# Mutating a nanobody against a putative Se/S carrier protein-like domain

The target was the putative Se/S carrier protein-like domain-containing protein from the Cyanobacteriota/Melainabacteria group.

Target sequence, possibly a single domain: MGESVLHKDNNTVQMRTILTFPTLHQVLAAEKALRNNEPTKTAARPTPTPPGLGSAICGMSLELLEKENLPKVLECLAKSSLNPAGVHEV

Starting nanobody, numbered sequentially rather than by an antibody scheme: QVQLVESGGGLVQAGGTLKLSCAASGSSISNYTMAWYRQAPGKQRELVASIFNDGSTYYADSVKGRFTISKDNAENTLYLRMNSLKPEDTAVYYCKATDVGSPGGPAYWGQGTQVTVSS

The predicted pose of the binder on its target:
Amino acid sequence: MGESVLHKDNNTVQMRTILTFPTLHQVLAAEKALRNNEPTKTAARPTPTPPGLGSAICGMSLELLEKENLPKVLECLAKSSLNPAGVHEV
Amino acid sequence: QVQLVESGGGLVQAGGTLKLSCAASGSSISNYTMAWYRQAPGKQRELVASIFNDGSTYYADSVKGRFTISKDNAENTLYLRMNSLKPEDTAVYYCKATDVGSPGGPAYWGQGTQVTVSS
Repeated sequence: MGESVLHKDNNTVQMRTILTFPTLHQVLAAEKALRNNEPTKTAARPTPTPPGLGSAICGMSLELLEKENLPKVLECLAKSSLNPAGVHEV
Repeated sequence: QVQLVESGGGLVQAGGTLKLSCAASGSSISNYTMAWYRQAPGKQRELVASIFNDGSTYYADSVKGRFTISKDNAENTLYLRMNSLKPEDTAVYYCKATDVGSPGGPAYWGQGTQVTVSS
């Protein structure tokens, strides 16, 4: 219900970038790591995991606010050994 | 631990193709996020591509469409197929393994393999 407000519908399809994790503890740890890292401080938000993104993952995921931040986000998470279980565009 | 040994580097002309391998021992790569990094002389090491536990992938913009990361869990080997190579792809390429289940845990690196792309 909350996904429609920020849609930029200018003849292009906007894809959501979702990082999935096995457990809630890992979601929260990853979110904290991103907030504590200046280049990624506002890059992601928690979101319910969209359907179809796999099994054995937490029902909460992280969503990037801007797809262009993905390299910075992955770099930050890799440095903290908090890599996601998967990265998906939906 | 996992031990990682890269191979497949060499000298190739621009436009050429190389396939890098990263043979793992000591532990199954199925337990890790696997990645390729590269470092050109005088530059910082950069992430080239990752393959996550669920098989999803990430590519740096500079290599997207030209490089393909893959793994073979049965052979315990990570691959990077590099097509349409450019002189700016010249670097030492490193394999990295990071445990998915251990936040803050160690990462493991290979010693690297040199790729040189001539004009």

All structures and binding effects described here were computed, not measured.

## Trial 1: Tyr58→Phe + Pro103→Leu

In the starting design, the first reference, the binder's Tyr58 in CDR2 lay against target Leu70, Pro71 and Leu74, while its Pro103 in CDR3 rested on target Leu82. With both mutations, predicted affinity fell sharply. The new side chains kept the same partners, so the contacts did not explain the loss. Removing the hydroxyl or the proline's rigidity could have been responsible.

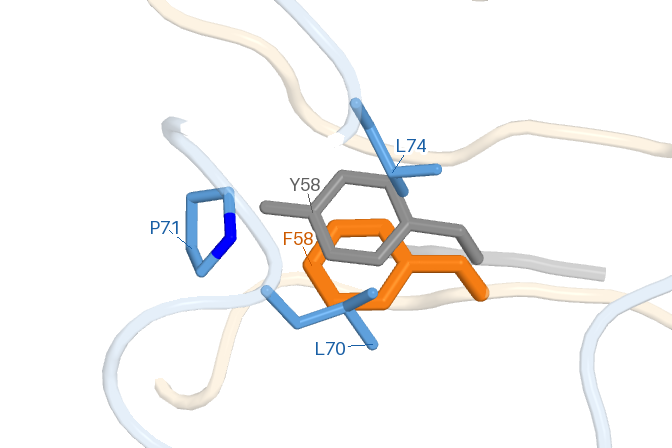
Tyr58→Phe beside target Leu70, Pro71 and Leu74, with the old side chain gray, the new one orange and target residues blue. Only one of the repeated predictions is pictured each time, with dashes for its possible hydrogen bonds; the text goes by what most predictions agree on, which may be fewer bonds.

## Trial 2: Phe52→Trp

The binder's Phe52, in CDR2, covered a largely nonpolar patch formed by target Leu74, Pro84, Gly86 and Val87. Tryptophan here was predicted to impair binding severely. The variant could not be placed reliably on the target, suggesting that the fused rings were too bulky for this site.

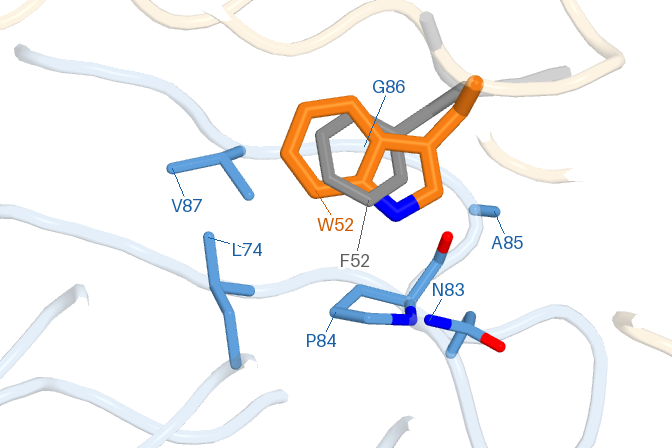
Phe52→Trp with target Leu74 and Asn83 through Val87.

## Trial 3: Phe52→Leu + Gly105→Trp

Besides Phe52 on its nonpolar patch, this trial changed the binder's Gly105, whose backbone in CDR3 hydrogen-bonded to target Ser81. Computed binding went far down, and no dependable binding mode emerged. Leucine may have covered the patch less well than a flat ring, or tryptophan may have crowded the loop's close approach.

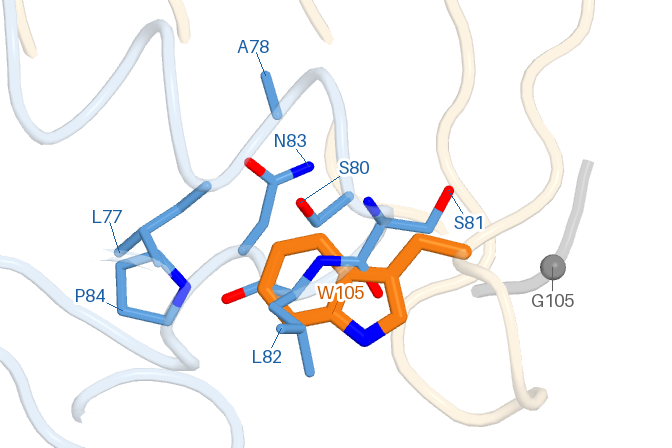
Gly105→Trp laid onto the earlier pose, near target Leu77, Ala78 and Ser80 through Pro84.

## Trial 4: Ser56→Thr

The binder's Ser56, in CDR2, formed a hydrogen bond to the backbone of target Val87. With threonine, predicted affinity stayed about level, and the reference kept serine. Thr56 preserved the bond and added contact with target Val87 and His88. The extra methyl group apparently fitted but contributed little.

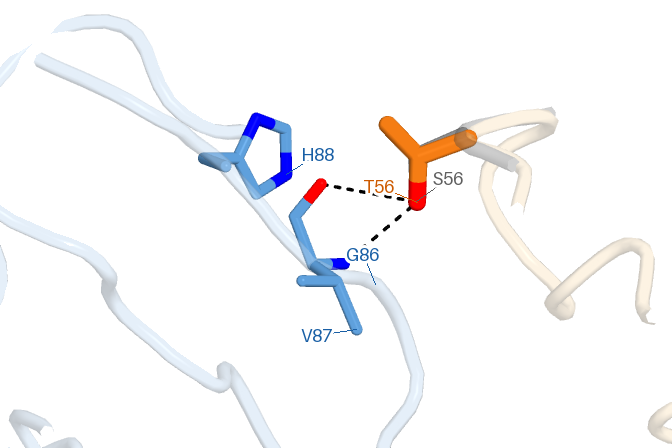
Ser56→Thr beside target Gly86, Val87 and His88.

## Trial 5: Ser56→Asn + Thr98→Lys

The bond from binder Ser56 to target Val87 was changed together with the binder's Thr98, a CDR3 residue resting on target Ser81. Predicted affinity decreased greatly, and the nanobody's placement became uncertain. Asparagine may have missed the geometry of the serine bond, or the long, charged lysine may have fitted poorly.

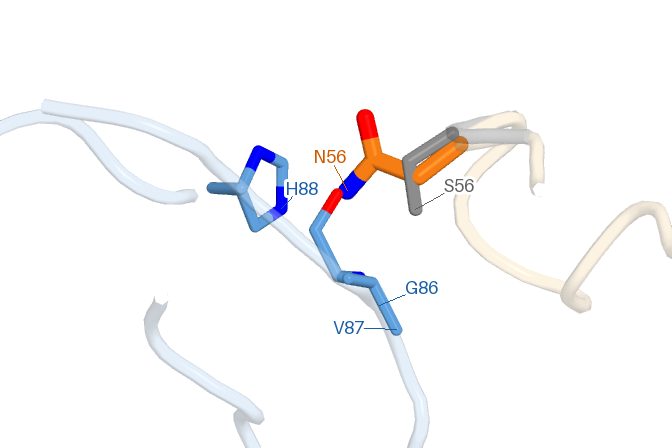
Ser56→Asn laid onto the earlier pose, beside target Gly86, Val87 and His88.

## Trial 6: Ser56→Gly

This mutation removed the binder side chain that bonded to the backbone of target Val87. Computed binding went down steeply, with no trustworthy model of the complex. Since threonine had been tolerated, the hydroxyl probably mattered, although glycine could also have made CDR2 too flexible.

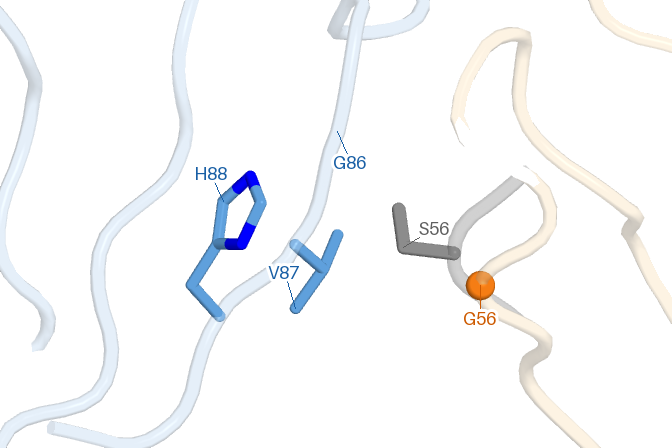
Ser56→Gly near target Gly86, Val87 and His88.

## Trial 7: Val100→Leu + Gly105→His

In the binder's CDR3, Val100 only grazed target Pro22, Gln26 and Asn83, while the Gly105 backbone bonded to target Ser81. The pair was predicted to impair binding heavily. The nanobody adopted a different pose, with Leu100 against target Pro71 and His105 against target Lys72. One or both larger side chains may have been incompatible with the original arrangement.

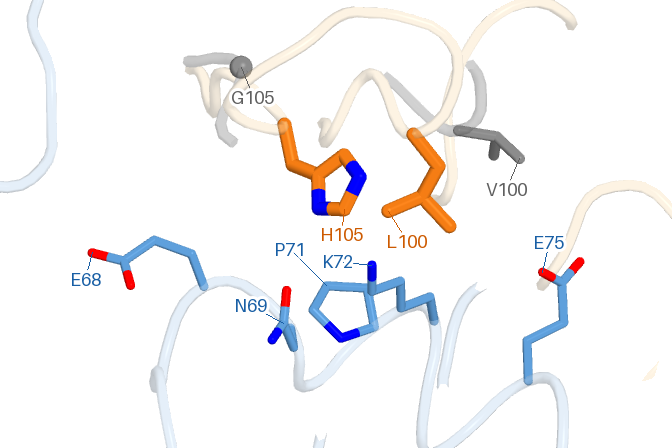
Val100→Leu + Gly105→His with the old binder laid onto the new pose, near target Glu68, Asn69, Pro71, Lys72 and Glu75.

## Trial 8: Phe52→Pro

Proline replaced the binder ring that spanned target Leu74, Pro84, Gly86 and Val87. A large fall in predicted affinity followed, and the model gave no convincing docked position. Proline probably covered too little of the patch and may have distorted the neighboring CDR2 backbone.

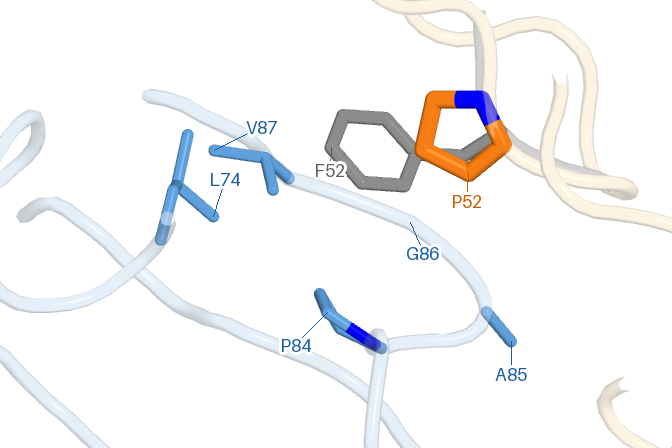
Phe52→Pro laid onto the earlier pose, with target Leu74 and Pro84 through Val87.

## Trial 9: Asn53→Val + Ser102→Thr

The binder's Asn53, in CDR2, shared a main-chain hydrogen bond with target Ala85, and its Ser102, in CDR3, brushed target Ser81. Predicted affinity rose, and this variant became the reference.

Val53 kept the bond, and both it and binder Asp54 now nestled against target Ala85, while Thr102 remained peripheral. Valine is compact, nonpolar and suited to an extended backbone, which made it a plausible contributor, but neither mutation was tested alone.

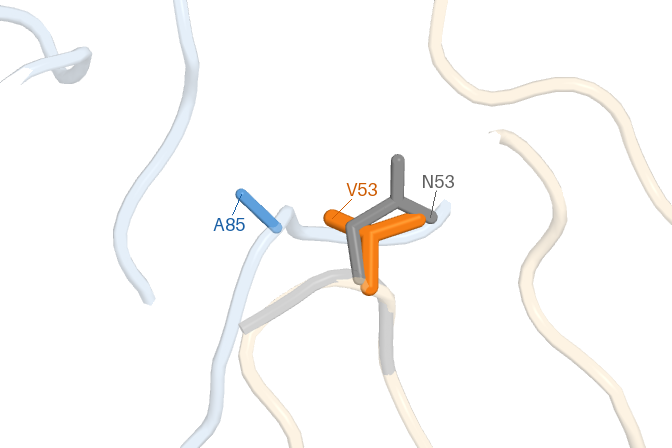
Asn53→Val beside target Ala85.

## Trial 10: Asp54→Asn + Lys96→Val + Pro106→Tyr

The binder's Asp54 lay against target Ala85, bonded to it backbone to backbone, and also hydrogen-bonded to target His88. In CDR3, Lys96 and Pro106 made only glancing contact with target Ala78 and Ser81, respectively. Computed binding went down markedly, leaving the pose unresolved. Neutralizing Asp54 may have weakened the histidine interaction, though either CDR3 mutation could have disturbed that loop.

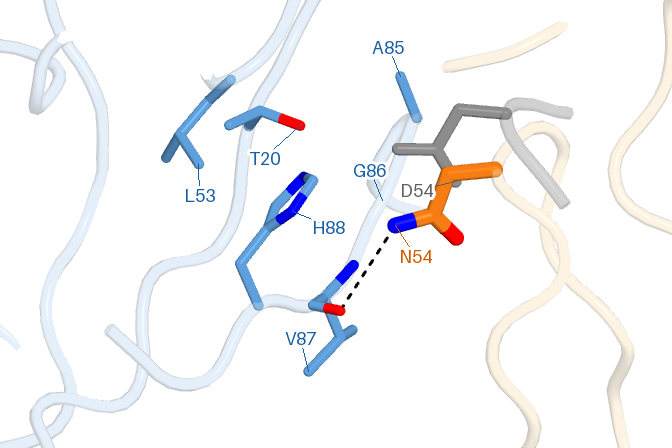
Asp54→Asn with target Thr20, Leu53 and Ala85 through His88.

## Trial 11: Val53→Trp

The binder's Val53 met target Ala85 through both close packing and a backbone hydrogen bond. Tryptophan brought a large decrease in predicted affinity, and no reliable complex was obtained. Its bulk probably obstructed the close approach that backbone pairing requires.

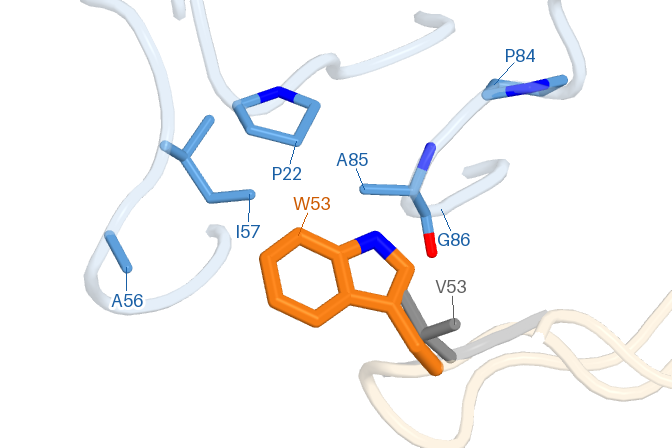
Val53→Trp with target Pro22, Ala56, Ile57 and Pro84 through Gly86.

## Trial 12: Thr33→Leu + Val53→Leu + Thr102→Ser

The binder's Thr33, in CDR1, leaned on target Asn83, its Val53 packed and bonded with target Ala85, and its Thr102 skimmed target Ser81. Together, the mutations were predicted to impair binding greatly.

Leu33 still met Asn83 and Leu53 kept the backbone bond, but Ser102 had no persistent partner. Packing against target Ala85 passed from binder positions 53 and 54 to Phe52. In CDR3, Val100 lost its contact with target Pro22, and Gly104 its backbone bond to target Ser80. The larger leucines may have shifted the nanobody enough to loosen both loops.

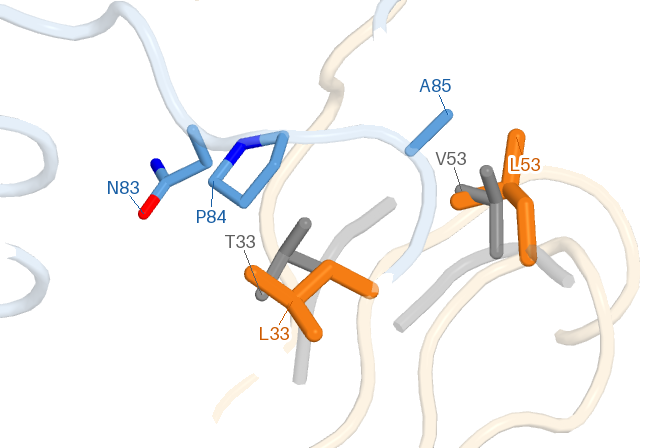
Thr33→Leu + Val53→Leu beside target Asn83, Pro84 and Ala85.

## Trial 13: Phe52→Tyr

This mutation added a hydroxyl to the binder ring lying over target Leu74, Pro84, Gly86 and Val87. Predicted affinity increased, and Tyr52 entered the reference. The ring stayed on Pro84, Gly86 and Val87 but left Leu74, and no new hydrogen bond appeared. The contacts therefore did not explain the gain, although the site evidently suited a single aromatic ring.

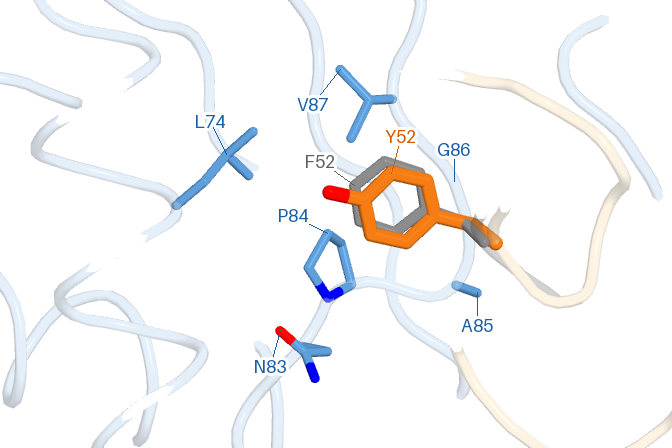
Phe52→Tyr with target Leu74 and Asn83 through Val87.

## Trial 14: Ala107→His

The binder's Ala107, in CDR3, had no lasting contact with the target. Histidine left computed binding essentially unchanged and was not carried forward. Yet it lay against target Lys79 and hydrogen-bonded to target Ser81 and the backbone of Ala78. Polar contacts at an interface's edge may only repay the cost of displacing water.

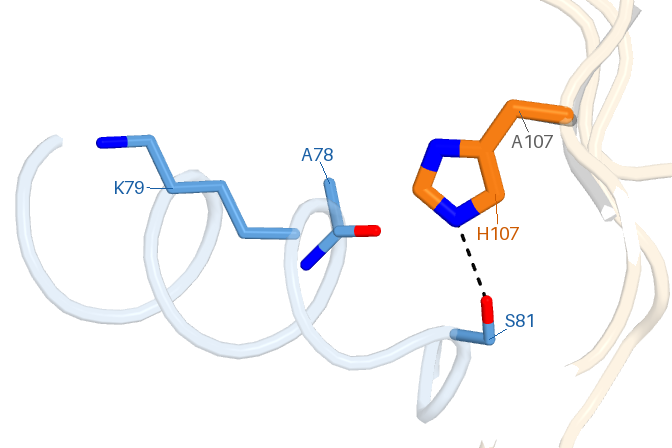
Ala107→His beside target Ala78, Lys79 and Ser81.

## Trial 15: Tyr52→Met + Thr98→Ile + Asp99→Arg

The binder's Tyr52 covered target Pro84, Gly86 and Val87, its Thr98 touched target Ser81, and its Asp99, next along CDR3, had no regular partner. Predicted affinity fell substantially.

Met52 reached target Leu74 and Ala85 through Val87, Ile98 met target Ala78, Ser81 and Asn83, and Arg99 grazed Ser81. Binder Ser56 and Tyr58 gained contact with target Val87 and Pro71, respectively, but binder Val100 lost a backbone hydrogen bond to target Gln26. The added packing may not have offset losing that bond, the aromatic ring or the threonine hydroxyl, or reversing a charge.

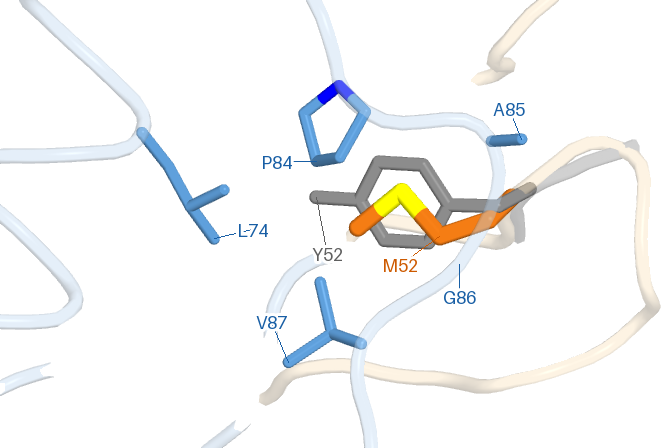
Tyr52→Met with target Leu74 and Pro84 through Val87.

## Trial 16: Val53→Tyr + Gly104→Pro + Gly105→Ala

The binder's Val53 sat against target Ala85, and both CDR3 glycines now bonded through their backbones to target Ser81. Computed binding went down by a wide margin.

Tyr53 kept its backbone bond to Ala85 but lost the packing, which binder Val100 picked up. Ala105 retained its bond to Ser81, whereas Pro104 did not. Proline lacks an amide hydrogen and restricts the backbone, so it may have disrupted this loop, though the bulky tyrosine was also a candidate.

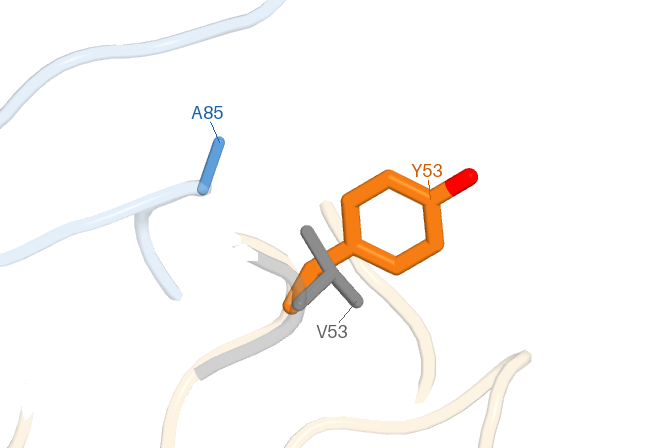
Val53→Tyr beside target Ala85.

## Trial 17: Thr33→Tyr + Val53→Leu + Thr98→Ile

The binder's Thr33, Val53 and Thr98 contacted target Asn83, Ala85 and Ser81, respectively. Replacing all three was predicted to impair binding severely, and the variant found no well-defined position on the target. Each replacement was larger than the original, so crowding along this stretch was plausible, though no single mutation could be blamed.

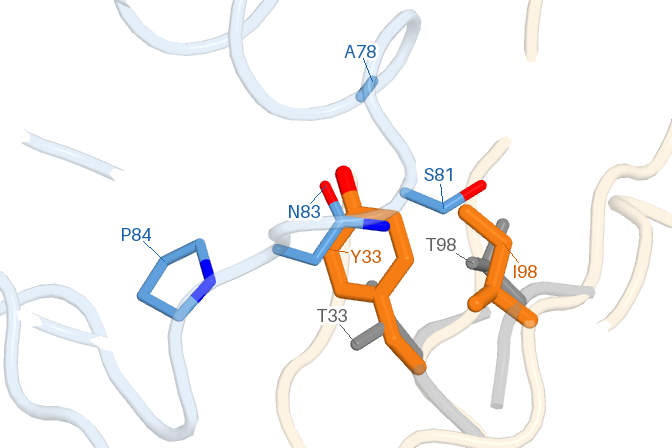
Thr33→Tyr + Thr98→Ile laid onto the earlier pose, near target Ala78, Ser81, Asn83 and Pro84.

## Trial 18: Thr57→Tyr + Tyr58→Trp + Thr102→Ile

In the binder's CDR2, Thr57 brushed target Val87 and Tyr58 lay on target Leu70 and Leu74, while Thr102 in CDR3 lightly touched target Ser81. Predicted affinity rose, and all three mutations were kept.

Trp58 covered target Pro71 as well as both leucines, Tyr57 made no consistent contact, and Ile102 stayed marginal. Binder Lys96 gained a hydrogen bond to the backbone of target Ala78, and binder Thr98 gained one to target Asn83. The broader ring plausibly suited this nonpolar helix surface, but its effect was not isolated.

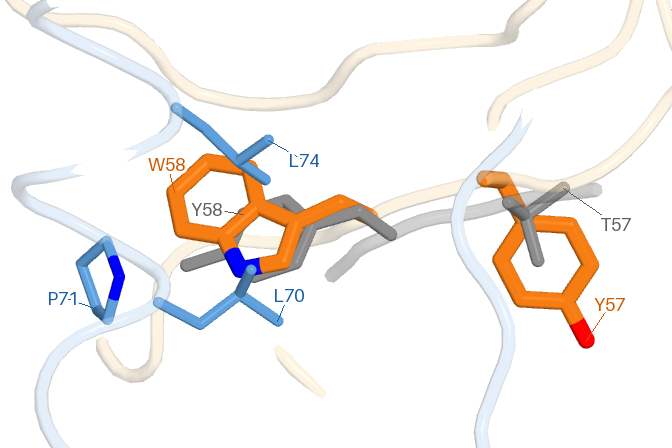
Tyr58→Trp + Thr57→Tyr near target Leu70, Pro71 and Leu74.

## The final design and what the target wants

The design from trial 18 was the best overall, with a confidently modelled interface and far higher predicted affinity than the start. It carried Phe52→Tyr + Asn53→Val + Thr57→Tyr + Tyr58→Trp + Ser102→Ile.

Final sequence: QVQLVESGGGLVQAGGTLKLSCAASGSSISNYTMAWYRQAPGKQRELVASIYVDGSYWYADSVKGRFTISKDNAENTLYLRMNSLKPEDTAVYYCKATDVGIPGGPAYWGQGTQVTVSS

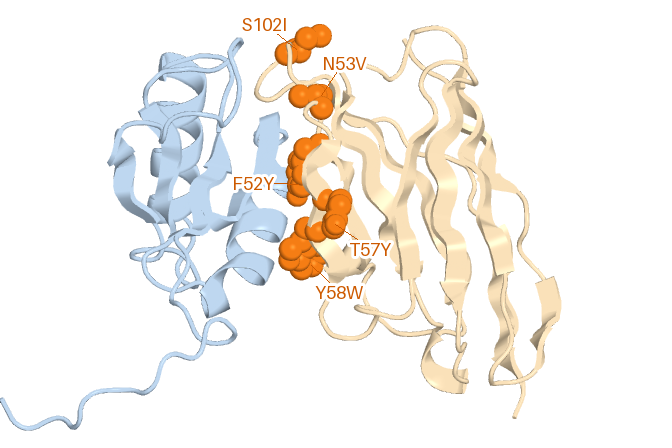
The final complex, with the target pale blue, the binder pale orange and side chains that differ from the start shown as orange spheres.

In CDR2, the predictions favored a close fit along the target strand from Ala85 to His88. Binder position 52 did best with tyrosine over target Pro84, Gly86 and Val87. The backbones of binder Val53 and Asp54 paired with target Ala85, with a compact nonpolar side chain at 53 and the aspartate bonding to target His88. Binder position 56 suited a small hydroxyl side chain, serine or threonine, facing the target Val87 backbone. At binder position 58, the best design placed a broad aromatic ring on target Leu70, Pro71 and Leu74.

Elsewhere, the predictions favored retaining the starting residues at the contacts: binder Thr33 and Thr98 beside target Asn83, Lys96 bonding to target Ala78, Val100 at target Pro22 and Gln26, and Pro103 at Gln26. Binder Gly104 and Gly105 brought the CDR3 backbone to target Ser81. Evidence for these preferences was weaker, because these positions were only mutated in combinations.

The clearest things to avoid in the binder were tryptophan or proline at 52, tryptophan at 53 and glycine at 56, each of which alone sharply lowered predicted affinity. Extra contacts at binder positions 56 and 107 brought no clear computed gain, so the predictions favored preserving the close backbone fit over simply touching more of the target.